# Refining an antibody against a DUF2750 protein

A phenylalanine on one of the target's β-strands offers its ring to an antibody tryptophan, in a site that also takes in neighbouring strands, loops and a helix. The target is a DUF2750 domain-containing protein from Bacteroidota, and the binder is an antibody Fv.

Target sequence: MSAYKEEWIQLLLKQKFDGWLVASDRNNLFINIPDDQNIDKVFEDFVGKVPTLKKQIKSKPDKLGIFIGNSVDSKFYELT

Starting design: VH: EVTLKESGPALVKPTQTLTLTCTFSGFSLSSGLVGLGWIRQPPGKALEWLANIWPYDRKSYNPSLKNRLTISKDTSKNQVVLTMTNMDPVDTATYYCARLIPVPFPVWGQGTMVTVSS VL: DIQMTQSPSSLSASVGDRVTITCLASEDVFYQIAWYQQKPGKAPKLLIYAVDKLESGVPSRFSGSGSGTDYTLTISSLQPEDFATYYCQQILNTPFTFGGGTKVEIK

Predicted starting complex, target first:
Amino acid sequence: MSAYKEEWIQLLLKQKFDGWLVASDRNNLFINIPDDQNIDKVFEDFVGKVPTLKKQIKSKPDKLGIFIGNSVDSKFYELT
Amino acid sequence: EVTLKESGPALVKPTQTLTLTCTFSGFSLSSGLVGLGWIRQPPGKALEWLANIWPYDRKSYNPSLKNRLTISKDTSKNQVVLTMTNMDPVDTATYYCARLIPVPFPVWGQGTMVTVSS
Amino acid sequence: DIQMTQSPSSLSASVGDRVTITCLASEDVFYQIAWYQQKPGKAPKLLIYAVDKLESGVPSRFSGSGSGTDYTLTISSLQPEDFATYYCQQILNTPFTFGGGTKVEIK
């Protein structure tokens, strides 16, 4: 697992995504959240926090796709 | 009610290509963060993950199988198909399909036994 | 790839006993662990995910714990229907590897 992906997993588990399911495959993270959560709101909040979270990254940036969703809806965000 | 059922040949010869079909109902692969995976189990041995089809037609494969695997879906038939090339007697196993959200696997098919022998 | 080392490979216990099964991951899996029960001739059944979250319909005598590389499944009071093989799986990163299994036999 790349250092960049591992740092993002740790950040997400510590932040508002702590305790949610996180899985990864190569350059993608899959974040499953409860079905009673509003995906649009969760996603907008995540996107807004990306600049702050990026400041905590120590490793060299790499391409990483972030899927956030539940059984009803999902959104995709590409980190660069 | 979510159901999955594996189908395919019970016997294949070495070097042949195995094609397995998972027919499912009670959910859709076209919305949400829902997918389907394949897992196998040789007789008396541990489970081995083979492949997933994820949302947005994303696919992942066990790298130990060196591009022998292809996973695809046919949403009009509620089916996912796994193809495995160059079968060998060591590939004798029960093959399962299972629903993915996105991890872990909460619902499994009953499994189908595939024997690879001359 | 993340390797999962499960122990013991088998055990025998009496009804009412407390049973503990362990999995050691080759690297930190950040709580992304699932546990499955499998009875002969049947598909695996999900018991626990994310270390300690019980799947719907799973009896409360099953519990999970752990962190880092060390994780455990506990059956607080073994019942006759708990005769099965148990598998852990890391669900952090593909390939999603399983432990070797623990066969639980009832005396």
């Amino acid at each position: 697992m790349s250092a960049y992906k591992e740092e993002w997993i740790q950040l997400l588990l510590k932040q508002k995504f702590d305790g949610w399911l996180v899985a990864s495959d190569r350059n993608n993270l899959f974040i499953n959240i409860p079905d009673d959560q509003n995906i649009d709101k969760v996603f907008e909040d995540f996107v807004g926090k990306v600049p702050t979270l990026k400041k905590q990254i120590k490793s060299k940036p790499d391409k990483l796709g972030i899927f956030i969703g539940n059984s009803v809806d999902s959104k995709f965000y590409e980190l660069t | 009610e979510v159901t999955l059922k594996e189908s395919g040949p019970a016997l294949v010869k070495p070097t042949q290509t195995l094609t397995l079909t998972c027919t499912f109902s009670g959910f859709s692969l076209s919305s949400g963060l829902v997918g389907l995976g394949w897992i196998r189990q040789p007789p008396g041995k541990a489970l081995e993950w083979l492949a997933n089809i994820w949302p947005y037609d994303r696919k992942s494969y066990n790298p130990s199988l060196k591009n022998r695997l292809t996973i695809s879906k046919d949403t009009s038939k509620n089916q996912v198909v796994l193809t495995m090339t160059n079968m060998d007697p060591v590939d004798t196993a029960t093959y399962y399909c299972a629903r993915l959200i996105p991890v872990p696997f909460p619902v499994w098919g009953q499994g189908t036994m595939v024997t690879v022998s001359s | 790839d993340i390797q999962m080392t499960q122990s013991p490979s088998s055990l025998s216990a009496s009804v009412g006993d407390r049973v503990t099964i362990t999995c050691l991951a080759s690297e930190d899996v950040f709580y992304q662990i699932a546990w499955y029960q499998q009875k002969p001739g049947k598909a695996p059944k999900l018991l626990i995910y994310a270390v300690d979250k019980l799947e719907s319909g799973v009896p409360s005598r099953f519990s999970g714990s752990g962190s880092g590389t060390d994780y455990t499944l506990t059956i607080s009071s073994l019942q006759p229907e708990d005769f099965a093989t148990y598998y852990c799986q890391q669900i952090l990163n593909t390939p999603f590897t399983f432990g070797g299994g623990t066969k639980v036999e009832i005396k």

Every structure here is predicted, and every binding outcome is computed rather than measured. Numbering runs sequentially along each chain, not by an antibody scheme. Each variant is built on the running best and replaces it only by ranking higher.

## 1. Heavy Gly32Phe and Ile101Tyr

Heavy Gly32 in CDR-H1 grazes the target from Asn70 to Ser74, while heavy Ile101 in CDR-H3 brushes target Leu21 and Asn32. Making both aromatic gives a poorer predicted binder.

Phe32 lies against target Phe67, Ile68, Gly69 and Ser74, and Tyr101 against target Asn32, but heavy Leu33 loses its backbone hydrogen bond to target Asn70. Added bulk may displace CDR-H1, though neither substitution is tested alone.

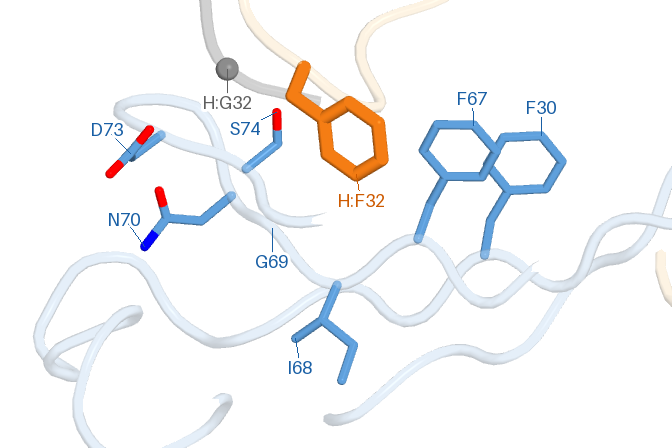
Heavy Gly32Phe near target Phe67, Gly69 and Ser74, with the old side chain gray, the new one orange and target residues blue. Dashes in these pictures mark polar contacts in a single prediction; the text goes by what most predictions agree on, which may be fewer bonds.

## 2. Light Phe30Tyr

Light Phe30 in CDR-L1 rests on the target helix at Glu6, Ile9, Gln10 and Leu13. With tyrosine here, the variant ranks higher and becomes the running best.

The ring keeps its packing and adds hydrogen bonds to target Glu6 and Gln10, so a hydroxyl probably suits this partly polar helix face. Elsewhere, heavy Ser60 gains a hydrogen bond to target Asp25, and light Phe96 meets target Ala23.

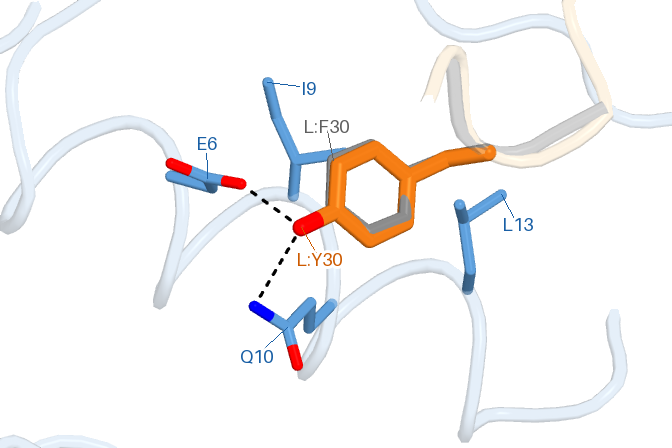
Light Phe30Tyr with target Glu6, Ile9, Gln10 and Leu13.

## 3. Heavy Leu33Met

Heavy Leu33 in CDR-H1 sits among target Phe30, Asn32, Gly69 and Ser74. Methionine leaves the ranking essentially unchanged.

Its packing shifts to target residues Phe67 through Asn70, and the backbone bond to Asn70 survives. One hydrophobic side chain apparently stands in for the other.

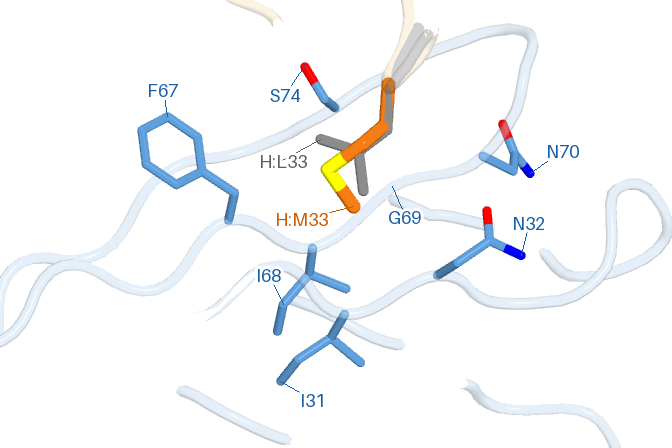
Heavy Leu33Met among target Asn32, Phe67, Gly69 and Asn70.

## 4. Heavy Tyr56Pro

In CDR-H2, heavy Tyr56 leans on target Phe67 and hydrogen-bonds to target Ser74. The proline variant ranks lower.

Pro56 makes no lasting contact, and target Asp25 loses its hydrogen bonds to heavy Ser60 and light Thr94. These wider losses suggest that proline's constrained backbone disturbs how the loops sit.

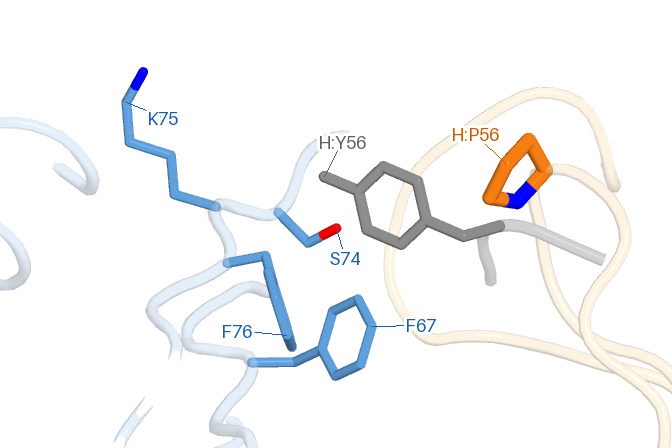
Heavy Tyr56Pro beside target Phe67, Ser74 and Lys75.

## 5. Heavy Leu33Lys and Pro102Val

Heavy Leu33 and heavy Pro102, in CDR-H3, both touch target Phe30 and Asn32. Substituting lysine and valine yields a far poorer predicted binder.

Val102 keeps proline's partners, but Lys33 gives up leucine's packing and backbone bond, reaching target Val72 and forming a salt bridge with target Asp73. A charge may be ill suited to leucine's largely nonpolar niche, although the pair prevents assigning blame.

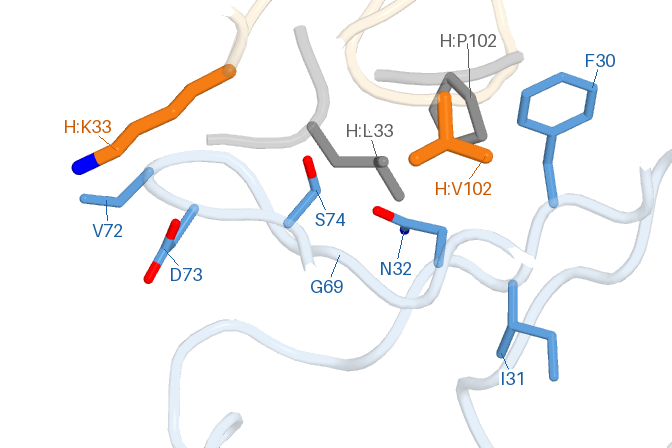
Heavy Leu33Lys and Pro102Val near target Phe30, Asn32 and Asp73, with the old binder laid onto the new pose.

## 6. Heavy Ile101His

In the running best, heavy Ile101 contacts target Asn32. Histidine ranks about level, so isoleucine stays.

His101 hydrogen-bonds to that asparagine and reaches target Asn70. The new bond may only repay the cost of stripping water from a polar ring.

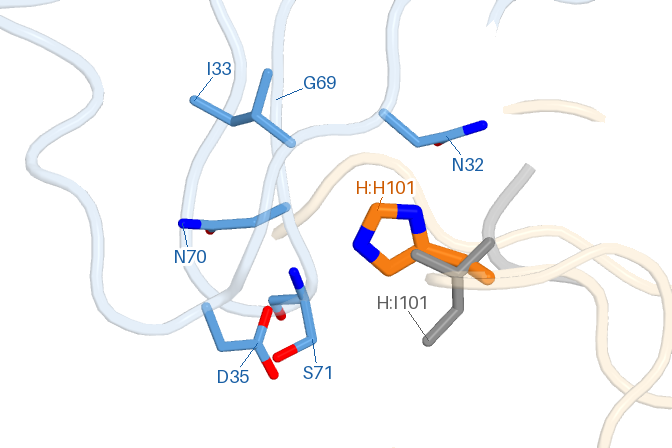
Heavy Ile101His with target Asn32 and Asn70.

## 7. Heavy Val103Tyr

Heavy Val103 in CDR-H3 only skims target Leu21. Tyrosine makes the design a poorer predicted binder.

The ring reaches target Ala23, but heavy Trp54 leaves target Phe30, and heavy Tyr56 leaves target Phe67 and Ser74. Accommodating so large a side chain plausibly tilts CDR-H2 away.

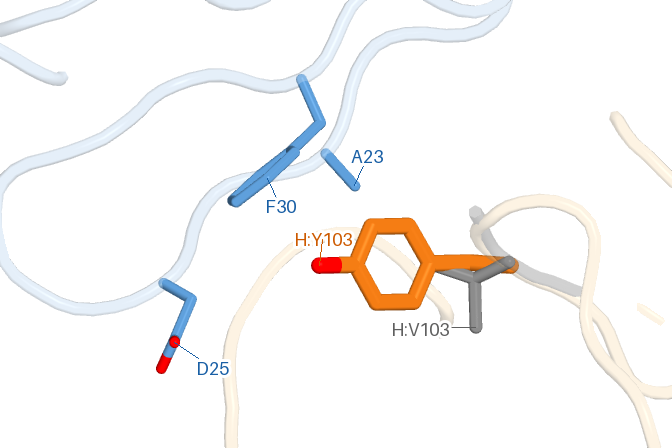
Heavy Val103Tyr near target Ala23, Asp25 and Phe30.

## 8. Heavy Ser60Arg

Heavy Ser60 in CDR-H2 touches and hydrogen-bonds to target Asp25. With arginine, the variant ranks far lower.

Arg60 and heavy Arg58 both form salt bridges with that aspartate, yet Arg60 approaches the positive target Arg26, and heavy Trp54 and Tyr56 lose their contacts. Repulsion and crowding probably outweigh the new charge pairs.

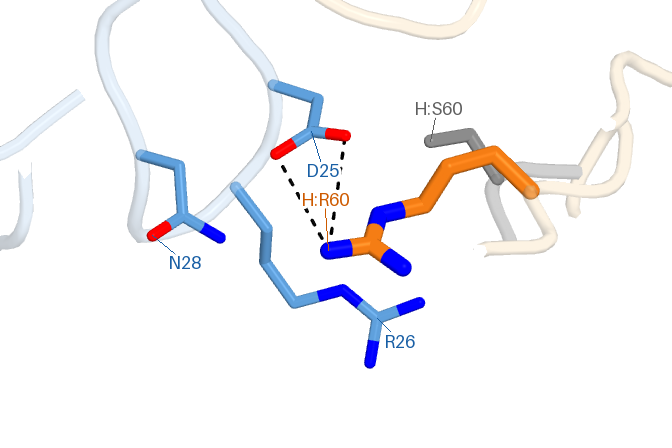
Heavy Ser60Arg beside target Asp25, Arg26 and Asn28.

## 9. Heavy Arg58Tyr and light Asn93Asp

Heavy Arg58 in CDR-H2 lies against target Phe67. Light Asn93 in CDR-L3 touches target Met1 and hydrogen-bonds to target Lys5 and Ser24. Changing both produces a better predicted binder, and the pair is carried forward.

Tyr58 hydrogen-bonds to target Asp25, Arg26 and Asn28 while resting on target Phe30. Asp93 keeps asparagine's partners and turns the Lys5 link into a salt bridge. Either change could explain the gain, and their shares cannot be separated.

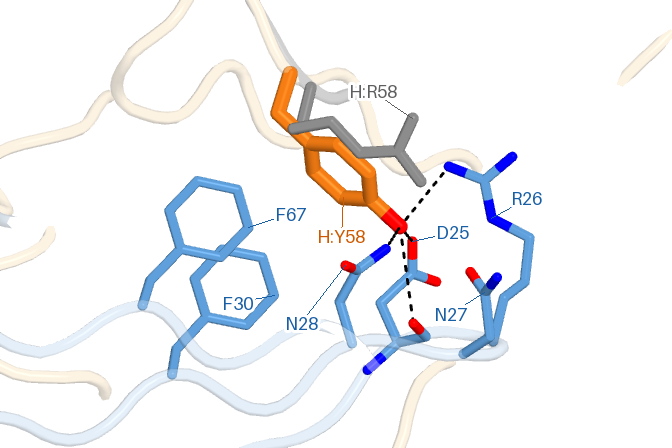
Heavy Arg58Tyr with target Asp25, Arg26, Asn28 and Phe30.

## 10. Heavy Pro102Lys

Heavy Pro102 now rests on target Asn32 alone. Lysine makes no clear difference to the ranking.

It touches the same residue and finds no salt bridge, which suggests that its charge has little to do here.

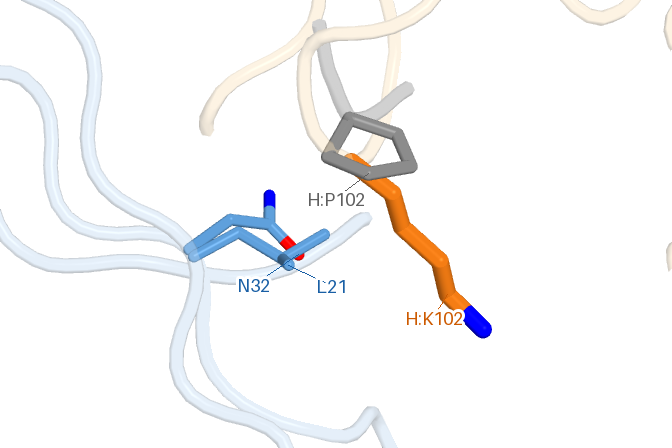
Heavy Pro102Lys near target Leu21 and Asn32.

## 11. Heavy Trp54Met and light Asp93Lys

Heavy Trp54 in CDR-H2 covers target Phe30, while light Asp93 engages target Met1, Lys5 and Ser24. The double substitution ranks lower.

Met54 finds no stable partner, and Lys93 loses both the salt bridge and the Ser24 hydrogen bond. Heavy Tyr56 also disengages. Lost aromatic packing, a positive charge near target Lys5, or both may be responsible.

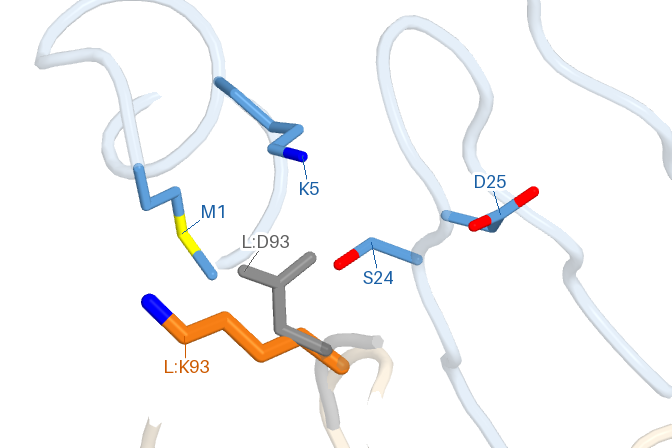
Light Asp93Lys with target Met1, Lys5 and Ser24.

## 12. Heavy Val34Ile and Tyr56Asn

Heavy Val34 in CDR-H1 contacts target Ser71, and heavy Tyr56 meets target Phe67 and the backbone of Ser74. This variant is a comparable predicted binder.

Ile34 keeps valine's contact, whereas Asn56 merely brushes Phe67. Unless isoleucine compensates, the tyrosine ring seems dispensable, supporting the idea that proline's problem is its backbone.

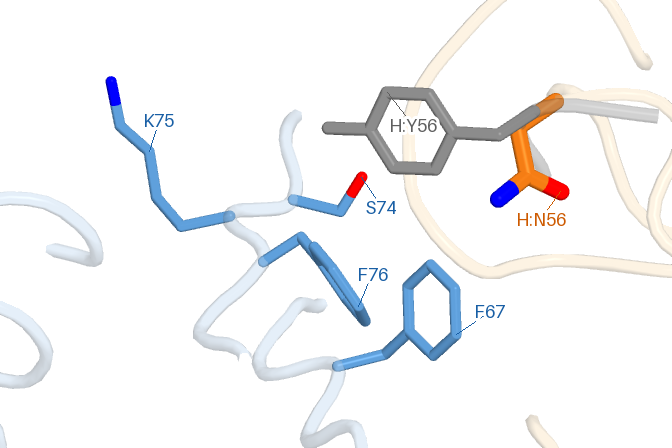
Heavy Tyr56Asn beside target Phe67 and Ser74.

## 13. Heavy Val103Leu and light Phe96Tyr

Heavy Val103 grazes target Leu21 and Ala23, and light Phe96 in CDR-L3 sits against that alanine. With both replaced, the ranking hardly moves.

Leu103 remains peripheral, while Tyr96 trades its packing for a hydrogen bond to the backbone of target Ser24, perhaps an even exchange.

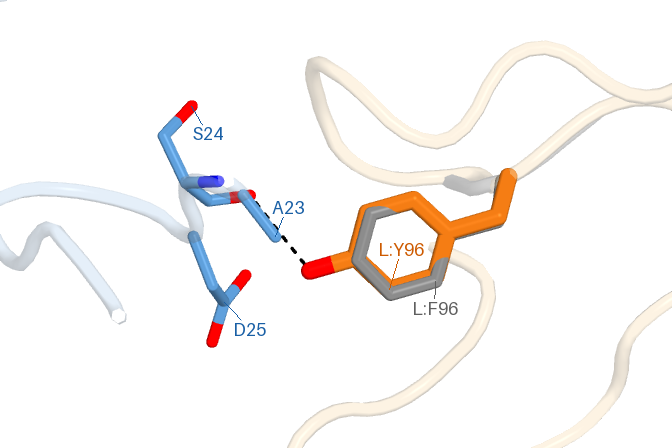
Light Phe96Tyr near target Ala23, Ser24 and Asp25.

## 14. Heavy Pro102Val and light Ile91Glu

Heavy Pro102 touches target Asn32, and light Ile91 in CDR-L3 skims target Val22 and Ala23. The variant ranks alongside the running best.

Val102 adds contact with target Phe30, and Glu91 stays marginal, so the contacts leave the lack of gain unexplained. Valine's tolerance here points toward Lys33 as the likelier trouble in variant 5.

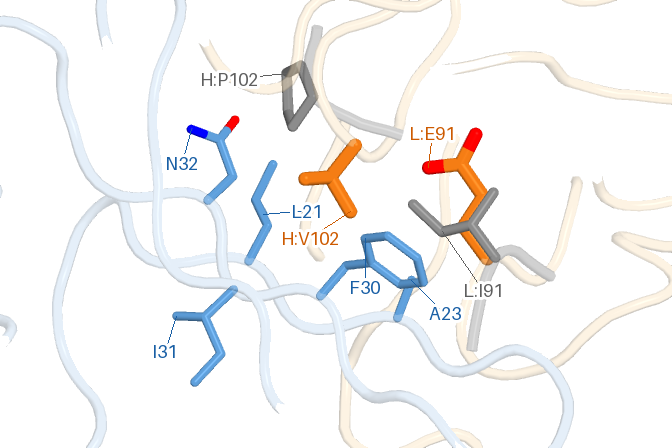
Heavy Pro102Val and light Ile91Glu with target Ala23, Phe30 and Asn32.

## 15. Heavy Val103Leu

Heavy Val103, at the fringe of target Leu21 and Ala23, now changes alone. Predicted binding stays about the same.

Leucine seemingly engages too little to matter. A salt bridge appears between light Lys53 and target Asp18, without evident benefit.

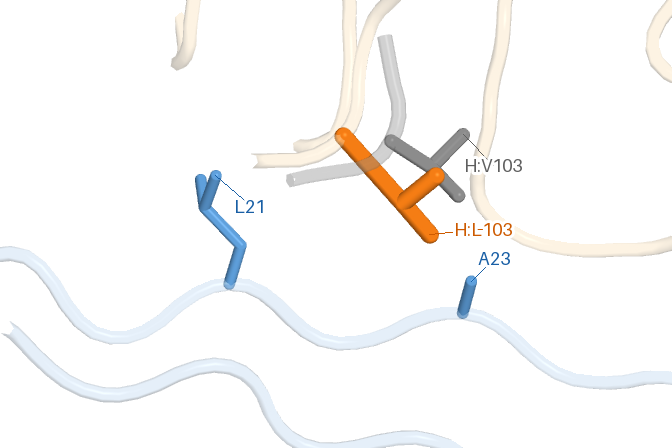
Heavy Val103Leu near target Leu21 and Ala23.

## What this target wants

The best design overall is variant 9, a better predicted binder than the start, with a confidently modelled interface. It carries light Phe30Tyr, heavy Arg58Tyr and light Asn93Asp.

Final design: VH: EVTLKESGPALVKPTQTLTLTCTFSGFSLSSGLVGLGWIRQPPGKALEWLANIWPYDYKSYNPSLKNRLTISKDTSKNQVVLTMTNMDPVDTATYYCARLIPVPFPVWGQGTMVTVSS VL: DIQMTQSPSSLSASVGDRVTITCLASEDVYYQIAWYQQKPGKAPKLLIYAVDKLESGVPSRFSGSGSGTDYTLTISSLQPEDFATYYCQQILDTPFTFGGGTKVEIK

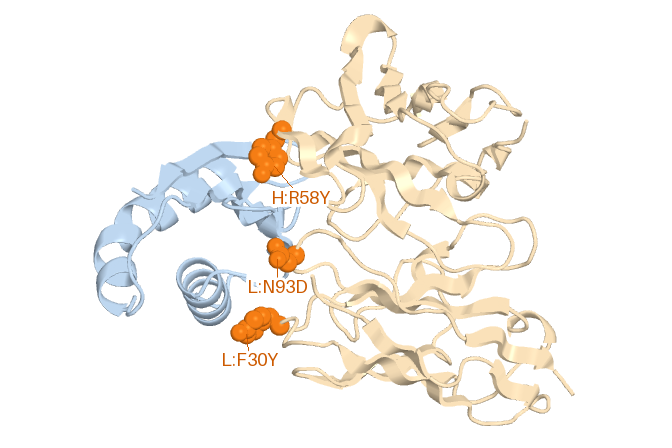
The final complex, with the target pale blue, the binder pale orange and side chains that differ from the start as orange spheres.

The predictions favor side chains that combine packing with well-matched polar contacts. The clearest case is tyrosine at light 30, against the target helix. Tyrosine at heavy 58, by target Asp25 and Asn28, and aspartate at light 93, opposite target Lys5, are favored as a pair.

They also favor keeping a hydrophobic residue at heavy 33, a small polar one at heavy 60 and probably tryptophan at heavy 54, over target Phe30. Backbone hydrogen bonds underpin the modelled interface, joining heavy Leu33 to target Asn70, and light Leu92 and Thr94 to target Ser24. Heavy 101, 102 and 103 accept some changes without gain.

The predictions disfavor proline at heavy 56, arginine at heavy 60 and tyrosine at heavy 103. Paired substitutions also cast suspicion on lysine at heavy 33 or light 93, and on aromatic rings at heavy 32 and 101 together. New contacts, even salt bridges, tend not to pay when they displace established ones.